# Fitting a nanobody to a charged patch on a DUF4313 protein

How does a binder grip a surface where charged and greasy side chains sit side by side? Our target, a bacterial DUF4313 domain-containing protein, presents a loop arginine, strands bearing an aspartate and two tyrosines, and a helical stretch that mixes polar and nonpolar residues. Covering a charge costs it some of its water, and the binder must offer something in return.

Target sequence: MNKQLEMESRFSGKVKLELEINAYRDNDRMYIGLVQVDGEYPEHFADLTVNISAPCPDYCGYVDTNNCPELEGFIEKHGLGEFTGLMGGSGFCSYPLYLFNPEKLREIAPEDMALFERTVMGITPDRVPEERRAL

Starting nanobody: DVQLVESGGGLVQPGGSLRLSCAASGDTSSIDKMGWYRQAPGKQRELVATIRRDGSANYADSVKGRFTISRDNAKNTVYLQMNSLRPEDTAVYYCNALSYIGDLYDREYWGQGTLVTVSS

In silico complex, binder last:
Amino acid sequence: MNKQLEMESRFSGKVKLELEINAYRDNDRMYIGLVQVDGEYPEHFADLTVNISAPCPDYCGYVDTNNCPELEGFIEKHGLGEFTGLMGGSGFCSYPLYLFNPEKLREIAPEDMALFERTVMGITPDRVPEERRAL
Amino acid sequence: DVQLVESGGGLVQPGGSLRLSCAASGDTSSIDKMGWYRQAPGKQRELVATIRRDGSANYADSVKGRFTISRDNAKNTVYLQMNSLRPEDTAVYYCNALSYIGDLYDREYWGQGTLVTVSS
């Protein structure tokens, strides 16, 4: 169901991760988390995104490089998104804004992404027919 | 565990009004966003309106200015006032609720639906 992605972690070596896609409840922005799945049970590894007050277009997210610098390499290695060239500030920290690839995210975490797009964003993309349900 | 029960559907003439209610029961302390979706025969379920616990609301373009969502947090009940109803508003209307843990949504809940028919 969900695809596993490999990451080189500075503390854990190579780890196998699945994406968790959700929304921040205060502004409905996309949340992406990392769940480690190469142990006996899944456990939270890191939050890929951070929810800061700077503007964030749809399918974008600020990446939590302050806590996990490896995240930019991970995003780019797996084609999850591209750096926009923009940074957002929160307190004394600065975070890179990435535009994530929704087709790739639907491939990797199809159930989470379908829920996010349908119920949290408040729209159904007209150009994504796999989100249809038979009556 | 959360249960949602819709009420207020029925048959109404074009230009008429209806008020839908959705009561949430069970473990409702973690419910934040509630709303209404609708599904006409042979069509996909579509968003109608949502409302957060703080009262901020959002509407589909097709219902703006005609429908009003409101909420009574003490009763865990959400309302949809539907005015100036049109035949194309005919659908089963479903209540939806999202629970949360911390800063993130957690579970999605659906009611069984209530039928609204707008016809002469």

All structures and outcomes here are computed, with no experimental confirmation. Numbering runs sequentially along each chain, without an antibody scheme, and residues belong to the nanobody unless marked as the target's. Each trial is compared with the parent sequence, the best design up to that point.

## Trial 1: D103N, Y105F and E108Q

With these three CDR3 edits, the modelled interface deteriorates. N103 keeps the backbone hydrogen bond to target R25. F105, lacking tyrosine's hydroxyl, loses the hydrogen bonds to target R25 and D28 and leans toward target L115 and T119 as the pose shifts. Q108 trades a salt bridge with target R118 for a hydrogen bond to target T119. Either loss could matter, and the parent sequence stays.

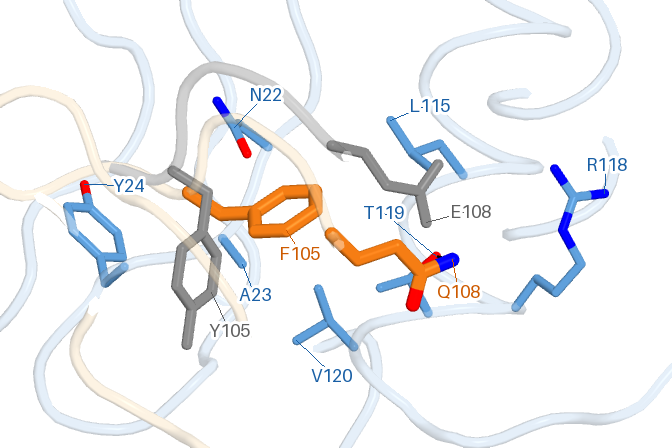
Y105F and E108Q near target A23, L115, R118 and T119, with old side chains in gray, new ones in orange and target residues in blue. Throughout, dashed lines are the polar contacts of just the one model drawn; a bond that most other predictions lack is treated as absent in the text.

## Trial 2: R52Q and Y105W

R52Q in CDR2 and Y105W in CDR3 are predicted to weaken binding sharply. In the parent, both R52 and Y105 engage target R25 and D28. The variant has no reliable placement on the target, so its contacts cannot tell us whether the lost charge or the larger ring matters more.

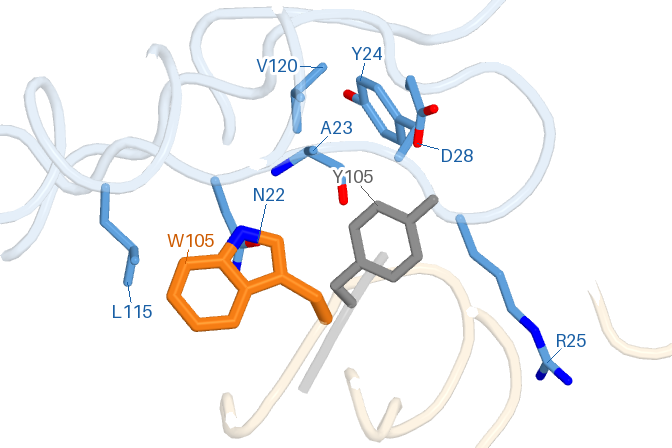
Y105W with target A23, R25, D28 and V120.

## Trial 3: D32E

This CDR1 edit is expected to enhance affinity. D32 already forms a salt bridge with target R25, and glutamate keeps it while also packing against the arginine, probably thanks to its extra methylene. Elsewhere, K33 takes over from framework Y37 in hydrogen bonding to the backbone of target T119. D32E joins the parent sequence.

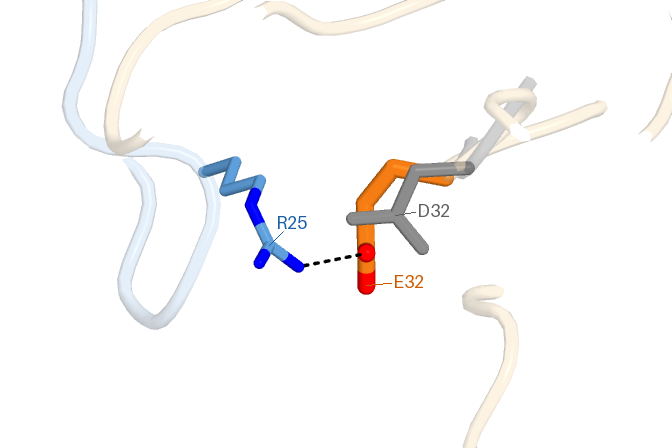
D32E beside target R25.

## Trial 4: D103E

The modelled interface is essentially unchanged by D103E in CDR3. Both residues bond backbone to backbone with target R25, an interaction that needs no particular side chain. Glutamate adds packing against target Y24 without evident benefit, so D103 stays.

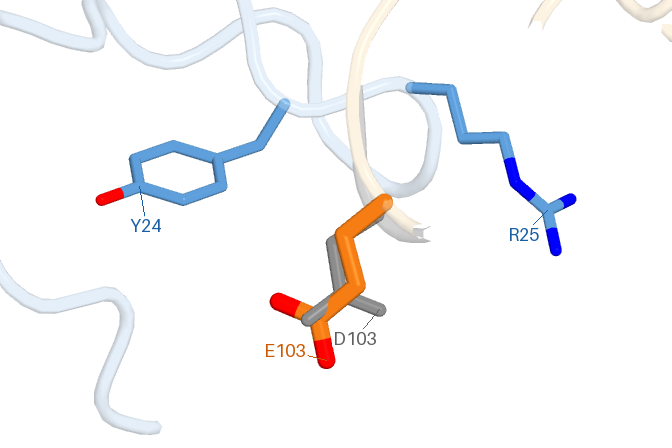
D103E with target Y24 and R25.

## Trial 5: L98F and L104E

Together, these CDR3 edits are expected to make a much weaker binder. In the parent, L98 rests on target T119, and L104 lies against target Y24 and Y31. No dependable pose emerges for the variant. Putting a carboxylate against two aromatic rings is plausibly costly, though the bulkier F98 may also contribute.

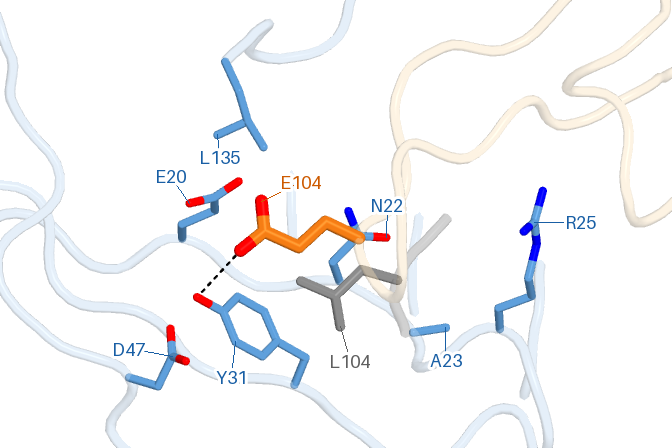
L104E with target N22, R25, Y31 and D47.

## Trial 6: L104F

On its own, L104F is predicted to weaken binding. The ring keeps leucine's contacts with target Y24 and Y31 and reaches target N22, but neighboring Y105 loses its backbone pairing with target A23. The larger side chain may nudge CDR3 away from the target strand. Leucine is retained.

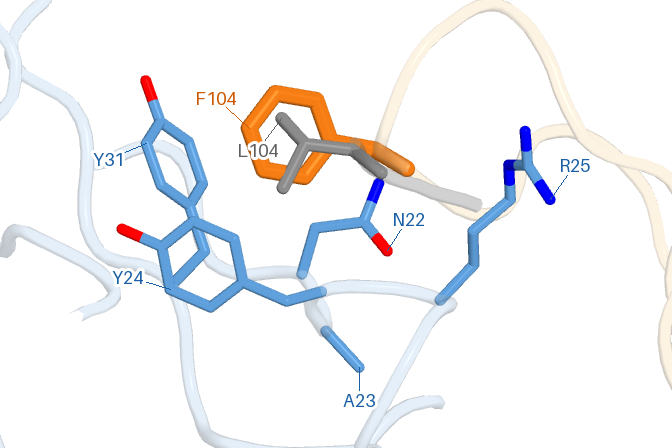
L104F among target N22, Y24 and Y31.

## Trial 7: S29F and N96D

The modelled interface improves with S29F in CDR1 and N96D in CDR3. Neither position touches the target consistently, before or after. The one visible change is that Y37 moves its hydrogen bond from the backbone of target R118 to the side chain. The contacts do not explain the gain or assign it to either edit, and both are carried forward.

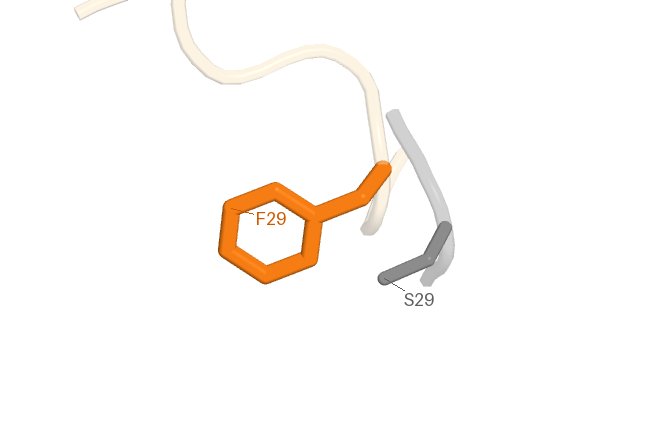
S29F, with no target residue close enough to be drawn.

## Trial 8: Y100D and D103E

This CDR3 pair is expected to reduce affinity greatly. D100 still packs against target R25, as the tyrosine did, and adds a salt bridge, while E103 again touches target Y24. However, E32 stops packing on target R25, and hydrogen bonds from Y37 to target R118 and from R52 to the target D26 backbone disappear. D103E made little difference earlier, so suspicion falls on Y100D, despite its attractive charge pairing.

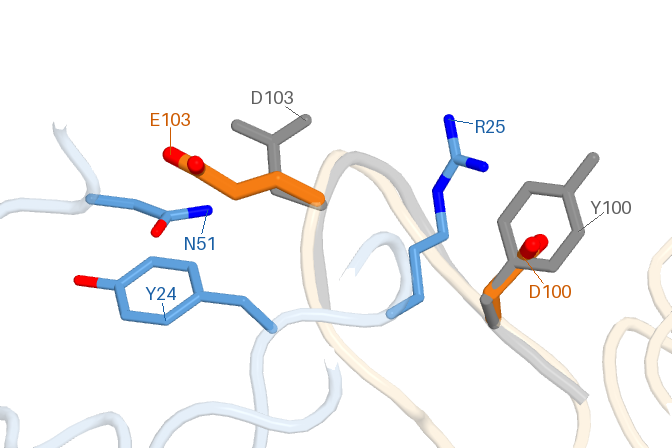
Y100D and D103E with target Y24 and R25.

## Trial 9: G102E and Y105F

The modelled interface deteriorates badly with these two CDR3 edits. G102 makes a backbone hydrogen bond to target R25, whereas E102 only grazes that residue. F105 again gives up target D28 and turns toward target L115 and T119. In the shifted pose, Y100 bonds to target D28 and framework Q44 to target D126, but Y37 lets go of target R118. The loop may need glycine's flexibility, tyrosine's hydroxyl or both.

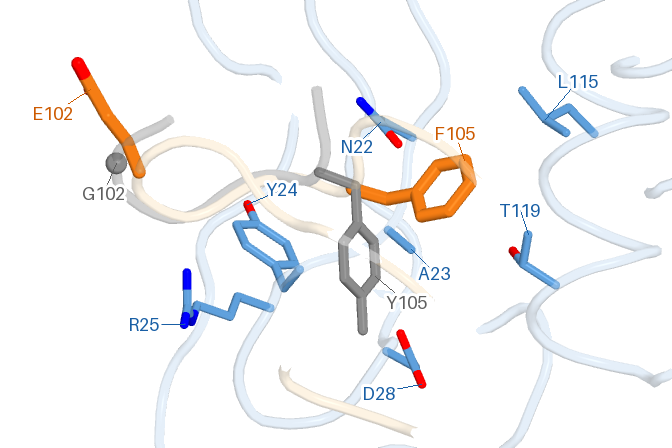
G102E and Y105F with target R25, D28, L115 and T119.

## Trial 10: Y105N

Y105N alone is predicted to weaken binding severely. Asparagine preserves the backbone bonds to target N22 and A23, but loses the packing on target A23, R25 and D28 and the hydrogen bond to that aspartate. G102 also loses its bond to target R25. Polarity alone seems insufficient here, since tyrosine offers both a broad packing surface and a hydroxyl at the far end.

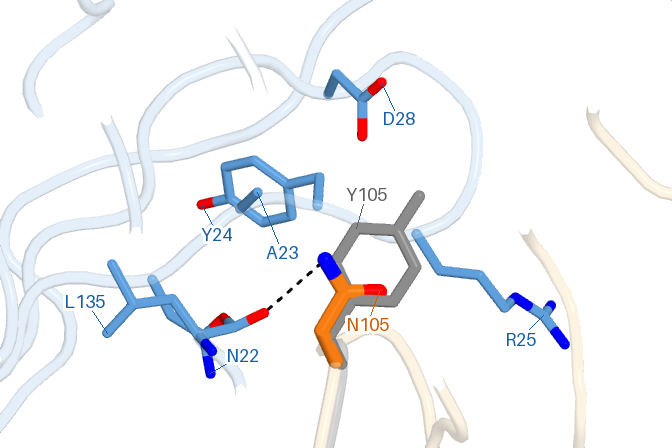
Y105N with target N22, A23, R25 and D28.

## Trial 11: Y105I and E108W

With these two nonpolar side chains in CDR3, the design is expected to be a weaker binder. Of the tyrosine's contacts, I105 keeps only the backbone bond to target N22. W108 lies against target R118 and T119 but cannot reproduce glutamate's salt bridge with the arginine. The pose shifts, and the new packing apparently fails to repay these losses.

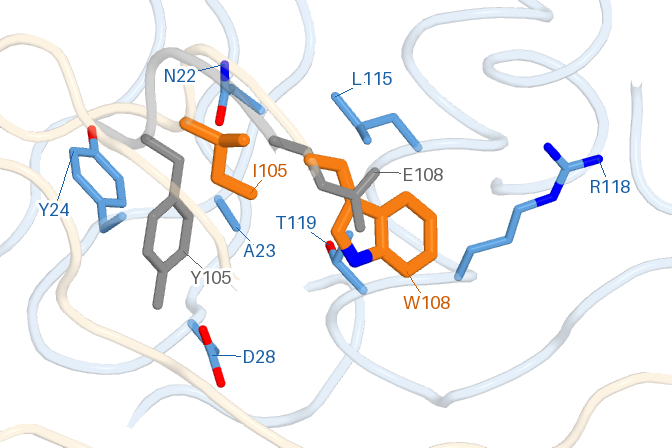
Y105I and E108W with target N22, D28, R118 and T119.

## Trial 12: L104D

L104D is expected to cause a large drop in affinity. Leucine's seat against target Y24 and Y31 is given to a short, charged side chain, and the complex can no longer be modelled with confidence. Taken with the glutamate and phenylalanine variants, this suggests that the spot prefers a nonpolar residue of moderate size.

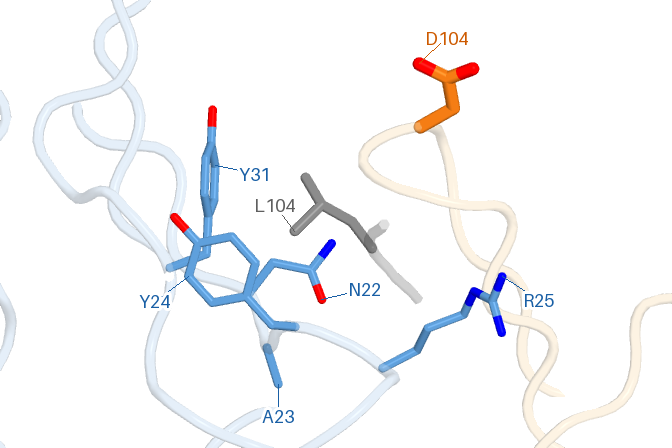
L104D near target Y24 and Y31, with the variant laid onto the parent's pose.

## Trial 13: R52S

When R52 in CDR2 becomes serine, the modelled interface deteriorates. Arginine forms a salt bridge with target D28 and hydrogen bonds to the backbone of target R25 and D26. Serine, probably too short to cross the gap, makes no lasting contact, and Y105 also stops packing on target D28. The parent is unchanged.

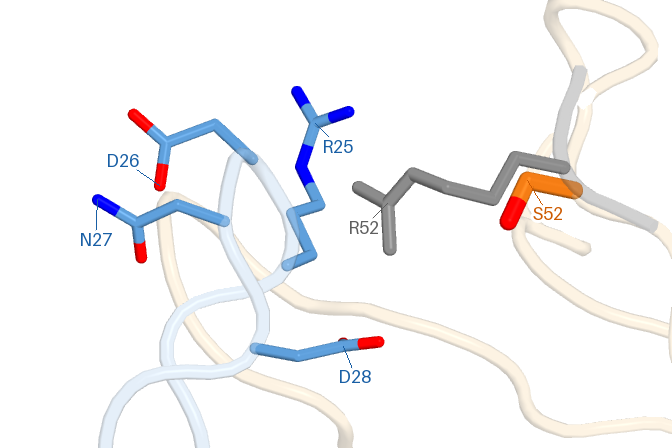
R52S opposite target R25, D26 and D28.

## Trial 14: Y100R and D106E

These two CDR3 edits are predicted to weaken binding. R100 still packs against target R25 but brings two positive charges together, and Y105 loses its backbone pairing with target A23. Position 106 makes no consistent contact as either acid. Repulsion may contribute, but a negative charge at 100 also fared poorly, so the shared problem could be the missing ring.

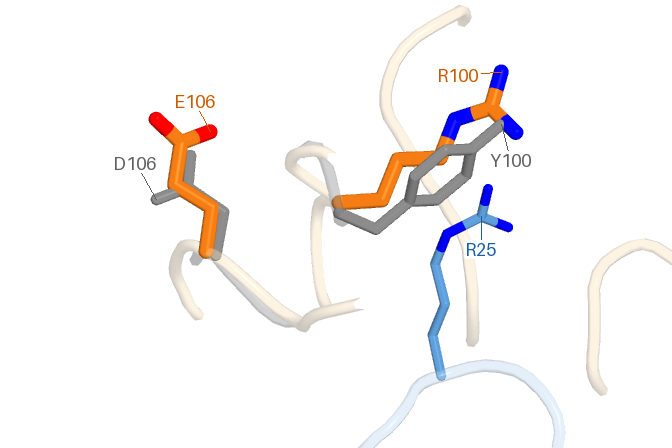
Y100R and D106E with target R25.

## Trial 15: Y100D and D103I

Pairing Y100D with D103I is expected to yield a far weaker binder. I103 keeps the backbone bond to target R25 and adds packing on target Y24. D100 again forms a salt bridge with target R25, and again E32 stops packing against it. Seeing this with two different partner edits supports the inference that aspartate is a poor substitute for the ring at 100.

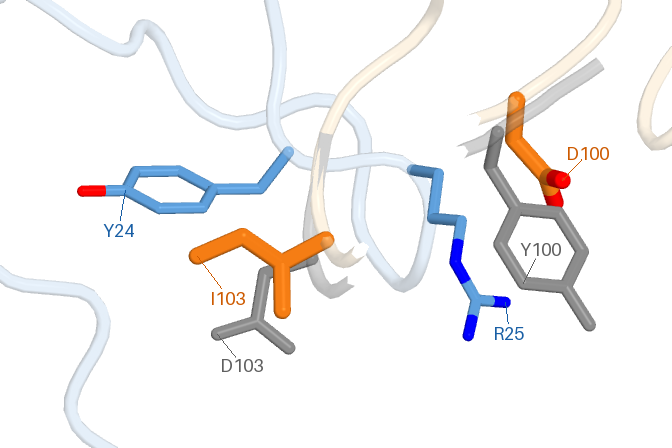
Y100D and D103I with target Y24 and R25.

## Trial 16: D103E

On a parent that now carries S29F and N96D, D103E leaves predicted binding about where it was. The backbone bond to target R25 persists. Added packing on target Y24 may be offset by a close approach to negatively charged target D47 and the loss of Y105 packing on target D28. The edit is not kept, but its neutrality further implicates Y100D in trial 8.

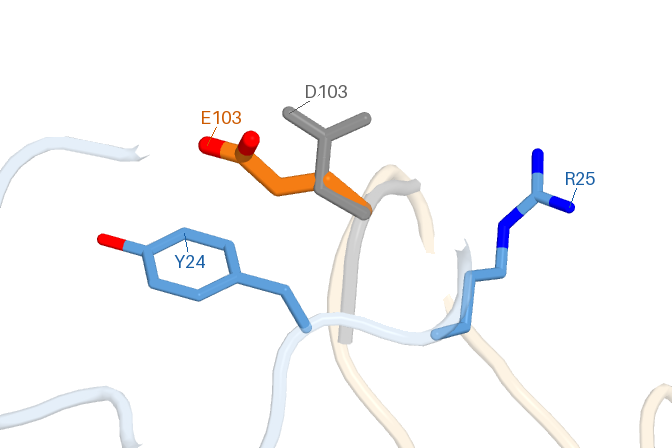
D103E next to target Y24 and R25.

## Trial 17: E32W, R52Y and S99T

With one edit in each CDR, the modelled interface improves. W32 gives up the salt bridge with target R25, but packs against that residue and hydrogen bonds to its backbone. Y52 replaces arginine's salt bridge and bonds to the target backbone with a hydrogen bond and packing at target D28. Position 99 still has no steady contact, and packing is lost between framework L47 and target G122 and between Y105 and target D28.

Aromatic side chains with hydrogen bond donors may suit this patch because they cover surface while satisfying polar groups. No edit can be credited separately, and all three are kept.

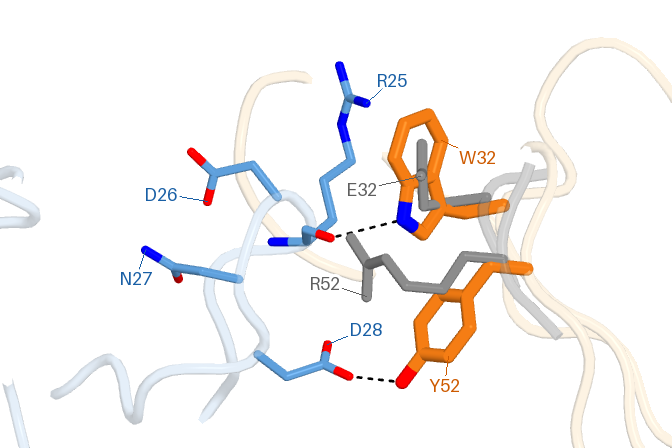
E32W and R52Y with target R25, D26 and D28.

## What this target wants from a binder

The best design comes from trial 17 and differs from the start by S29F, D32W, R52Y, N96D and S99T. Its interface is modelled with confidence, and it is expected to be a much stronger binder than the starting nanobody.

Final nanobody: DVQLVESGGGLVQPGGSLRLSCAASGDTFSIWKMGWYRQAPGKQRELVATIYRDGSANYADSVKGRFTISRDNAKNTVYLQMNSLRPEDTAVYYCDALTYIGDLYDREYWGQGTLVTVSS

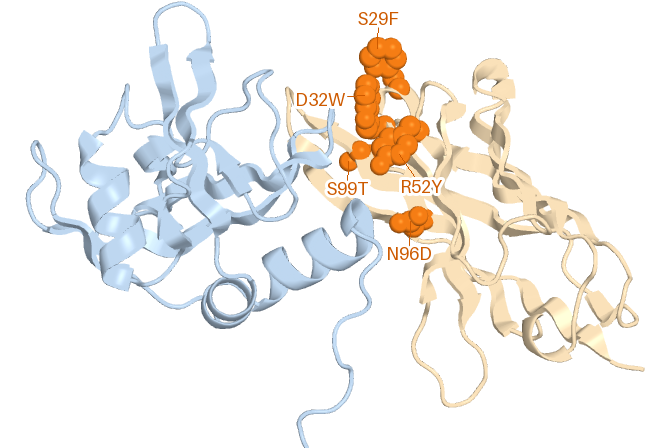
The final complex, with the target in pale blue, the nanobody in pale orange and side chains that differ from the start as orange spheres.

The predictions favor surrounding target R25 with packing and backbone hydrogen bonds. W32, Y100 and Y105 lie against it, while the backbones of G102 and D103 bond to it. Tyrosine is preferred at 105, where it also reaches target D28, and leucine at 104, against target Y24 and Y31. Position 103 tolerates either acid.

At 52, the models favor a side chain long enough to bond with target D28, such as arginine or, alongside W32 and T99, tyrosine. K33 supplies a salt bridge to the same aspartate. On the helical side, E108 and Y37 hold target R118 and L98 packs on target T119, though none of the three was edited alone.

The predictions argue against an acid or a larger ring at 104, a short side chain at 52 or 105, and trading the ring at 100 for either charge. A possible salt bridge is a poor guide by itself here: both variants that add one at position 100 are predicted to bind far more weakly, while the final step gives up two and still improves the modelled interface.